Scientist: The target is competence/damage-inducible protein A from unclassified Paracoccaceae, possibly just one domain of it.
Target sequence: MEQPNASMLIIGDELLSGRTQDTNMYYLANELTEVGINLSEARFIRDDTATIVANIVELSTRFDYLFTSGGIGPTHDDITTDCVAQAFGKQVTIRSDAFKILKKYYDEKGIELNEARLRMARIPETADLIENSISGAPGYIIENVYVMAGVPKIFQSMLKTILPKLKKGSPTLSRSVKLHKGEGDIALELEQIVREFSKLNFGSYPFNEKGVHGTNIVIRGKDNKLMIKAEEKVRTLA
Starting minibinder, the first incumbent: MTAIFKASDGEKYEGELISTIDFTDANGNPKKLETYKLKDKNIVITIDTSGDKPKVFDTSGYDESVKFELISKD

This is the structural model for those sequences.
């Protein structure tokens, strides 16, 4: 089965100014790899309507999945929903299903659902909601675009609810071998092994553990029997 | 149910009611939001009808430079 391809659009002026370090792309890449989905492209863009709309149109067309992070909070600077709606020619309303979720959350916390918070119930027509177990305000899905919050804990909560529903490929398996030799000492022999096992991917990572220097060789692939054979060959470099 | 909105350019547009949300605010006062879709436009307007004078609460659509005010409703 061919592996599905995904893209990610990370939206935030704070990321491009360097005020905030992104962790959401890293988290998404790890989770998608485990379920056999390739994260093939990620873009960091500013909070600009024309830029966001153009990227949603392009990426949703080119990839099986598009994931977005950021711009769905309660403030005027949170413009992602209007951009997504524009990209798909949809209207945004204060939806009764999203409203009920928000009101229940804030009533249970004893916090007023003020006008700013109510804006988080603005959802494009036809979109399905993504549950937010952290703060109540839902994300949403329209066609192949999965729109999620930028706050890492909320992003992670939302992603956990949608992962089981995605079309999956075969997972990539991993095996590793620690060699107590420098990369330069094994490079030529490793190259021969890589060519012999051309269906597998090999990574070479130097390490220093308790003063012991070496190279960690990581083997990735889908054929476990072949990976066992490749691991045995790599161990001969010890 | 219908409403008439006036755009900042002076043009008037008829909107059809597409949803209503009723709730109670923090002070115990009833609140009602009514959402209208403008005919022949890709624009949605939500009004807060709970006070003495209804107010535009939110406008959604491509033409954000245009402001709307409620003129009348059924």
No laboratory measurements stand behind what follows: the structures and the binding outcomes are all computer predictions. The first variant carries three edits: I to L at position 21 in strand 2, V to T at position 44 in strand 4, and Y to Q at position 62 in a loop. How does it fare?

Colleague: It ranks about level with the incumbent, which stays. I21 packs on the target's I94 and F99, and L21 adds S96. T44 keeps V44's contact with Q91, and its side chain gains a hydrogen bond to the backbone of V92. Q62, however, loses Y62's packing on Q86. Perhaps the gains and the loss offset each other.

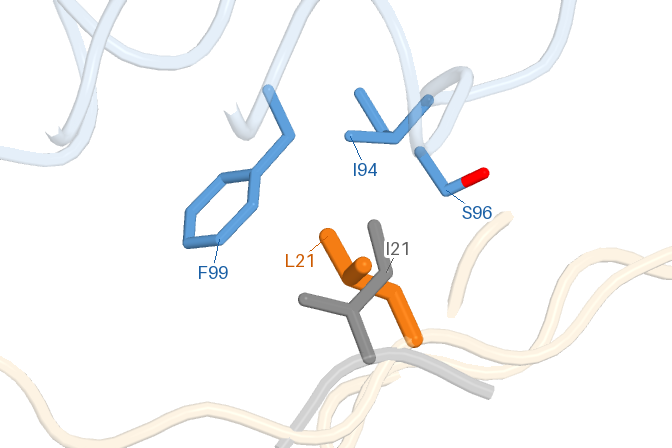
I to L at position 21, with the old side chain in gray, the new one in orange and target residues I94, S96 and F99 in blue. These views use one predicted model apiece and draw its polar contacts as dashes; the text goes by what most predictions agree on, which may be fewer bonds.

Scientist: Next, from the same incumbent: A to P at position 26, in a loop, K to R at position 37, in strand 3, and N to L at position 42, in another loop.

Colleague: This one ranks far worse, so the incumbent stays. Before the edits, A26 packs on E112, K37 packs on Q91, and N42 both packs on and hydrogen-bonds to Q91. The variant yields no binding arrangement the model trusts, so there are no new contacts to compare. Leucine cannot replace asparagine's hydrogen bond, which may contribute, but the three edits can't be separated.

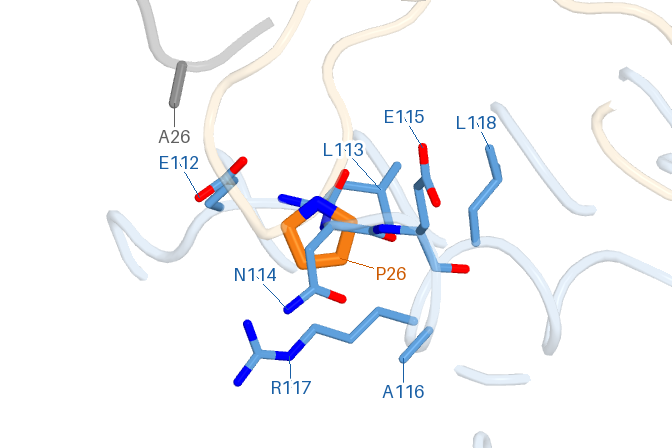
A to P at position 26, the variant laid onto the earlier design's pose, with target residues E112 to L118.

Scientist: What about I to M at position 21 together with Y to R at position 62?

Colleague: Predicted affinity falls, and the incumbent is kept. I21 had its packing on I94 and F99, and Y62 its packing on Q86; with both changed, the predicted placement is no longer reliable. One possible reason is the new positive charge at position 62, since neutral glutamine there came without a drop. The methionine could equally be at fault.

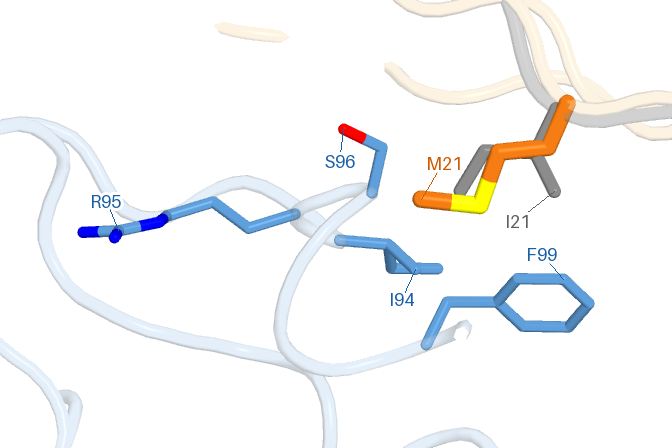
I to M at position 21, beside target residues I94, R95, S96 and F99.

Scientist: Now a single edit in strand 2: F to Y at position 23.

Colleague: It ranks better and becomes the incumbent. Both side chains pack on the target's F99 and K103, so the contacts don't explain the gain. Tyrosine keeps the aromatic ring and adds a polar hydroxyl, which may suit a spot shared by a hydrophobic residue and a charged one.

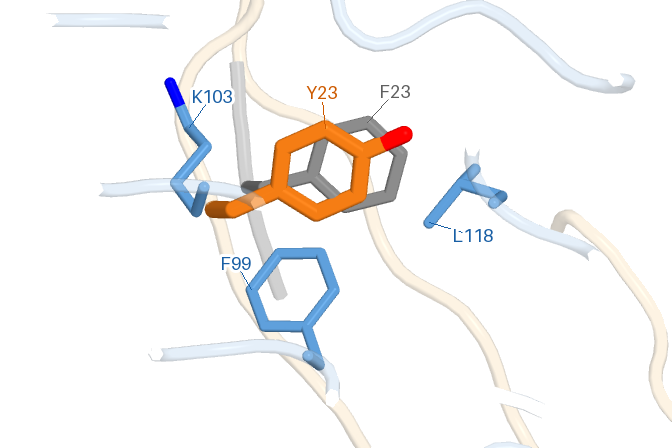
F to Y at position 23, with target residues F99, K103 and L118.

Scientist: Starting from Y23, the next variant has Y to M at position 23, N to T at position 42 and D to W at position 58, in strand 5.

Colleague: By the score it is far inferior, and the incumbent holds. Y23 packs on F99 and K103, N42 hydrogen-bonds to Q91, and D58 forms salt bridges with R119 and R122. None of this can be traced in the variant, whose pose is too uncertain. Methionine has no aromatic ring, and tryptophan puts a bulky, mostly hydrophobic group among arginines; either could hurt.

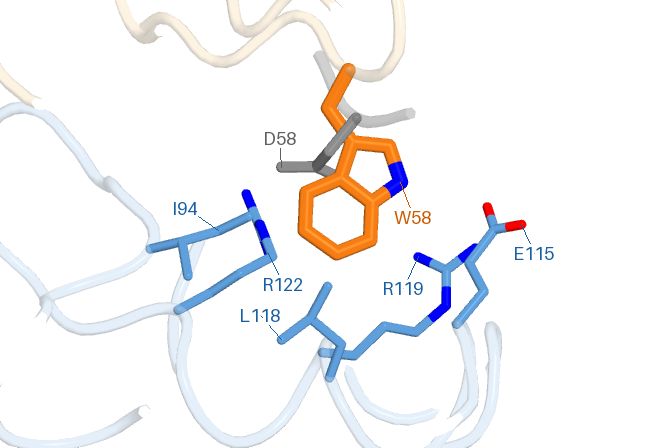
D to W at position 58, with target residues I94, E115, L118, R119 and R122.

Scientist: Then T to Q at position 35, in strand 3, with Y to F at position 62.

Colleague: The variant is predicted to strengthen binding, and it takes over as the incumbent. T35 packs only on T93. Q35 packs on T93 and I94, and its side chain hydrogen-bonds to the backbone of I94, probably because it is longer and still polar. V44 also picks up T93. Position 62 has no steady contact before or after, so the contacts point to Q35, though no variant isolates it.

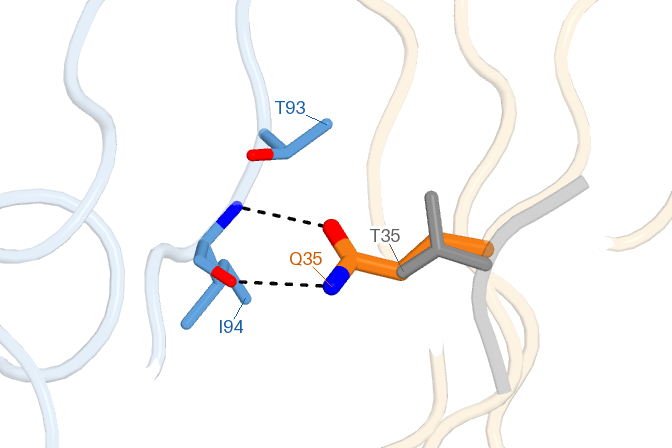
T to Q at position 35, with target residues T93 and I94.

Scientist: Position 23 again, Y to L, along with K to R at position 55 and D to Y at position 58, both in strand 5.

Colleague: It drops far down the ranking, leaving the incumbent in place. Y23 packs on F99 and K103, K55 pairs with E115, and D58 pairs with R122. The variant has no dependable pose. Arginine keeps lysine's positive charge, so the likelier suspects are the aromatic ring lost at 23 and the bulky one gained at 58. That remains a guess.

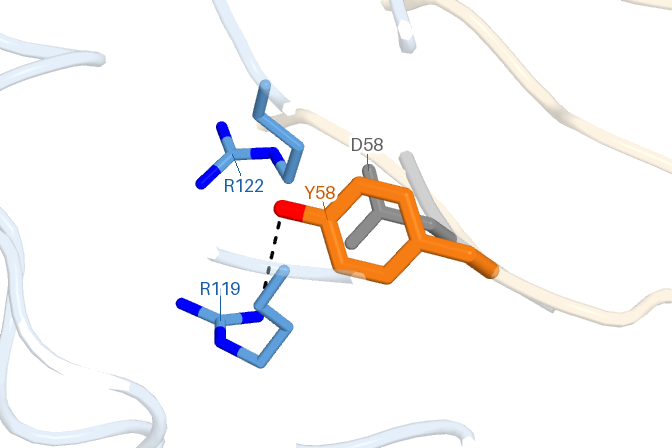
D to Y at position 58, with target residues R119 and R122.

Scientist: Consider T to E at position 24 in strand 2, Q to F at position 35, and N to D at position 42.

Colleague: Predicted affinity falls steeply, and the incumbent stays. T24 offers a backbone hydrogen bond to K103, Q35 has its packing on T93 and I94 plus the hydrogen bond to I94's backbone, and the side chain of N42 hydrogen-bonds to G89's backbone while packing on K90. The model can't place the variant with confidence. Phenylalanine can't make glutamine's hydrogen bond, which may be part of the problem.

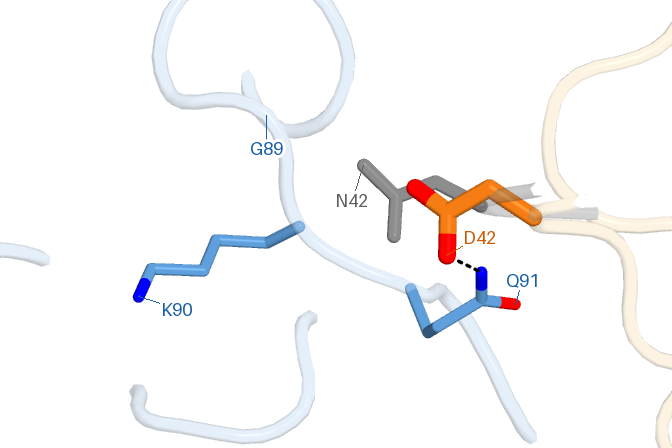
N to D at position 42, with target residues G89, K90 and Q91.

Scientist: The next pair is G to A at position 15, in strand 2, and D to Q at position 58.

Colleague: This variant ranks higher and is the new incumbent. Position 15 has no steady target contact either way. At 58, the salt bridge with R122 goes; instead Q58 packs on E115 and its side chain hydrogen-bonds to that residue's backbone. F57 loses I94. Glutamine is polar without aspartate's negative charge, which may sit more easily beside acidic E115.

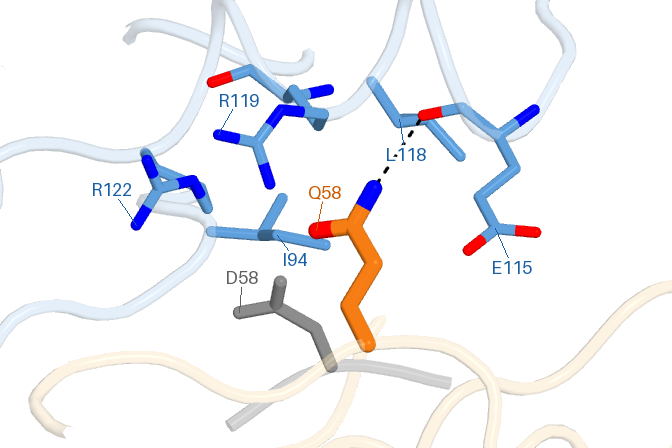
D to Q at position 58, with target residues I94, E115, L118, R119 and R122.

Scientist: Three more: I to V at position 18, in strand 2, A to K at position 26, and E to Y at position 64, in a loop.

Colleague: Superior by the score, it becomes the incumbent. Position 18 only grazes Q91 and T93 throughout, and K26 gives up A26's packing on E112. E64 has no steady contact, whereas Y64 hydrogen-bonds to D82 and packs on R119, perhaps helped by shedding a negative charge near D82. Elsewhere, L33 gains F99, F57 regains I94 and T59 gains T93, while V44 loses T93 and S60 its hydrogen bond to R122. The credit is shared.

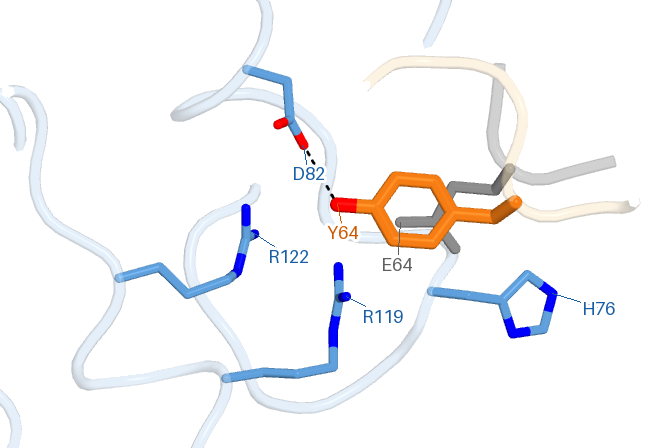
E to Y at position 64, with target residues H76, D82, R119 and R122.

Scientist: How about K to L at position 26, I to A at position 47, in strand 4, and F to W at position 57, in strand 5?

Colleague: Again the variant ranks better, and it is carried forward. K26 has no steady contact; L26 packs on D107, G110, I111 and E112, with a backbone hydrogen bond to E112. W57 gives up I94 but keeps E115 and adds L118. Position 47 touches nothing steadily in either design. Hydrophobic leucine plausibly suits I111, though the edits weren't separated.

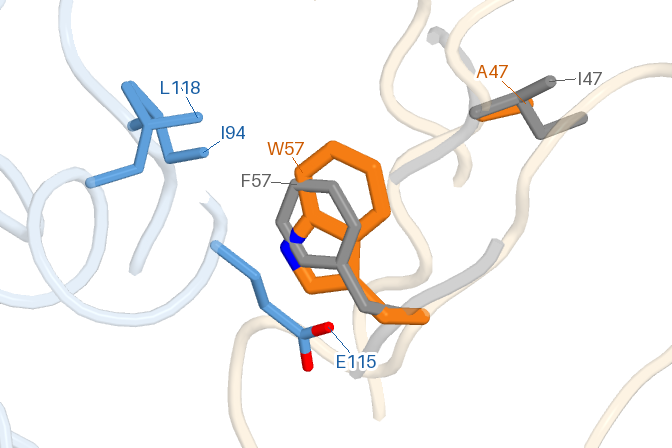
F to W at position 57 and I to A at position 47, with target residues I94, E115 and L118.

Scientist: Now Y back to F at position 23, alone.

Colleague: There is no clear change in rank, so the incumbent stays. F23 packs on F99 and K103 just as Y23 does, although Y64's hydrogen bond to D82 disappears. The shared aromatic ring probably matters more here than the hydroxyl.

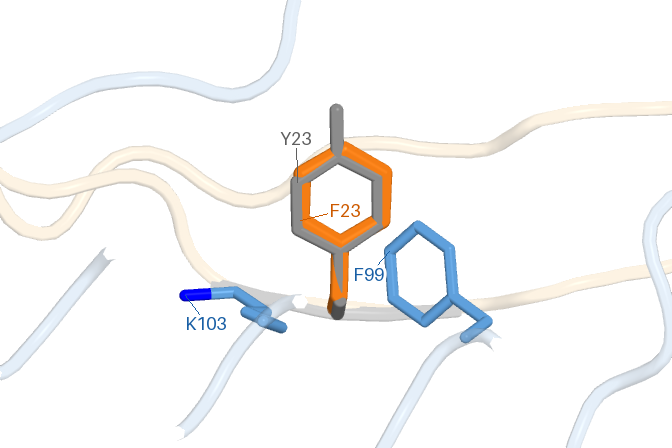
Y to F at position 23, with target residues F99 and K103.

Scientist: And I to Y at position 21, also alone?

Colleague: That edit is predicted to weaken binding, and the incumbent is kept. The contacts don't show why: Y21 still packs on I94, S96 and F99, its side chain adds hydrogen bonds to the backbones of I94 and S96, and V44 gains T93. Tyrosine's larger size may carry a cost that a contact list misses.

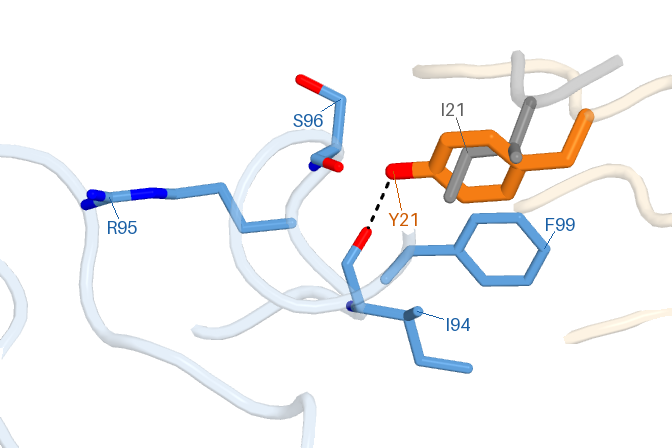
I to Y at position 21, with target residues I94, R95, S96 and F99.

Scientist: S to I at position 19, in strand 2, W to N at position 57, and T to D at position 59, in strand 5.

Colleague: Far worse in the ranking; the incumbent remains. S19 merely brushes I94, but W57 packs on E115 and L118, and T59 packs on T93, I94 and R122 with a backbone hydrogen bond to R122. No credible pose emerges for the variant. Asparagine is smaller and more polar than tryptophan, so it may offer L118 less, but the other edits could matter too.

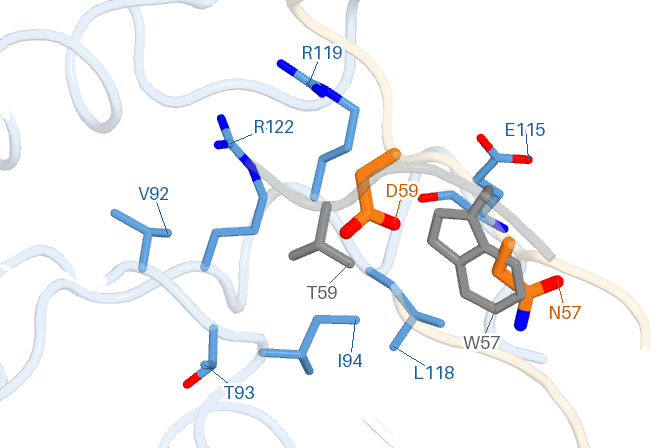
T to D at position 59 and W to N at position 57, the variant laid onto the earlier design's pose, with target residues V92, T93, I94, E115, L118, R119 and R122.

Scientist: V to T at position 18, G to I at position 61, in a loop, and Y to F at position 64.

Colleague: It ranks lower, and the incumbent stays. T18 loses V18's faint touch on T93. I61 packs on I79 and D82 in place of G61's backbone hydrogen bond to D82. F64 packs on H76 but, lacking a hydroxyl, can't keep Y64's hydrogen bond to D82, a plausible cost. V44 gains T93, while I21 loses S96, and Q35 and T59 lose T93.

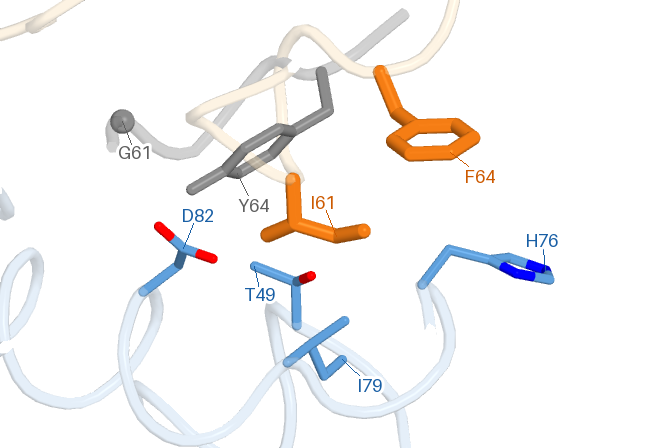
G to I at position 61 and Y to F at position 64, the old binder laid onto the new pose, with target residues T49, H76, I79 and D82.

Scientist: Q to K at position 35 with V to S at position 44?

Colleague: The variant is far inferior by the score and isn't carried forward. Q35 packs on T93 and I94 and hydrogen-bonds to I94's backbone, while V44 packs on Q91. With both edits the predicted pose can't be relied on. Lysine brings a positive charge where neutral glutamine fits, and serine is smaller than valine; either might contribute.

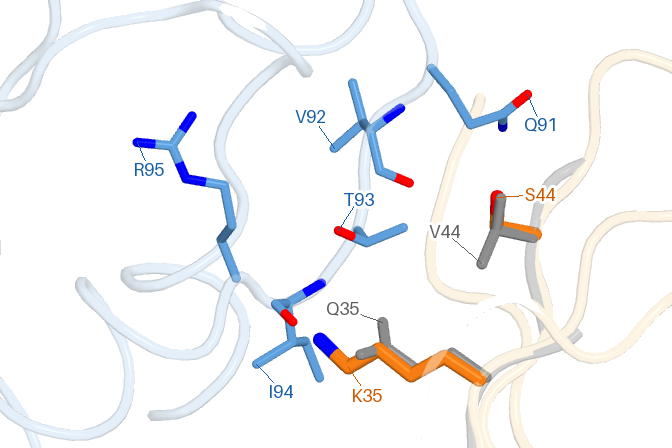
Q to K at position 35 and V to S at position 44, the variant laid onto the earlier design's pose, with target residues Q91, V92, T93, I94 and R95.

Scientist: Which design ends up as the overall best?

Colleague: The one that brought in L26, A47 and W57. It ranks far better than the starting design, with a confidently predicted interface.
Final sequence: MTAIFKASDGEKYEAELVSTIDYTDLNGNPKKLEQYKLKDKNIVITADTSGDKPKVWQTSGFDYSVKFELISKD

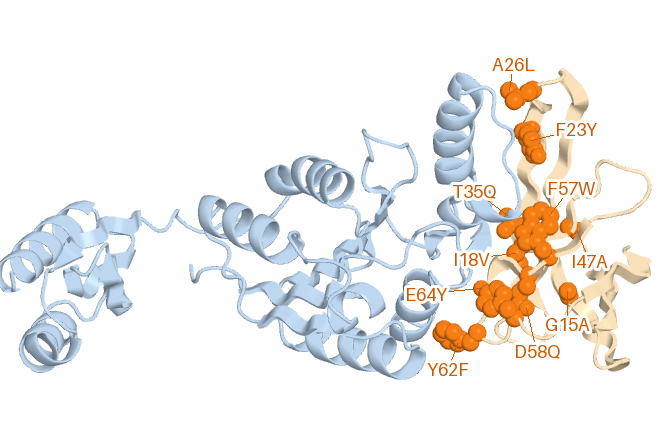
The whole final complex, target in pale blue and binder in pale orange, with side chains that differ from the start shown as orange spheres.

Scientist: So what does this target want from a binder?

Colleague: The predictions favor a hydrophobic centre with polar partners around it. At 21, a medium-sized aliphatic side chain suits I94, S96 and F99: isoleucine stays, leucine came through without a drop, and tyrosine alone ranks worse. At 23, they favor an aromatic ring against F99 and K103; tyrosine and phenylalanine are hard to separate, and the variants with methionine or leucine fell, though with other edits alongside.

At 35, glutamine is favored for reaching I94's backbone; phenylalanine and lysine appear only in failing combinations. Leucine at 26 covers I111 and its neighbours, and tryptophan at 57 covers E115 and L118, each with shared credit. At 58, polar glutamine looks preferable to bulky aromatics. Tyrosine at 64 can reach D82, and F62 packs around T49, D82, C83 and Q86 in the final design.

What to avoid is less certain: proline at 26, arginine at 62 and aspartate at 59 all sit in variants that lost, but none was tested alone. One blemish remains, as the binder's D25 lies close to the target's E112, like charge facing like.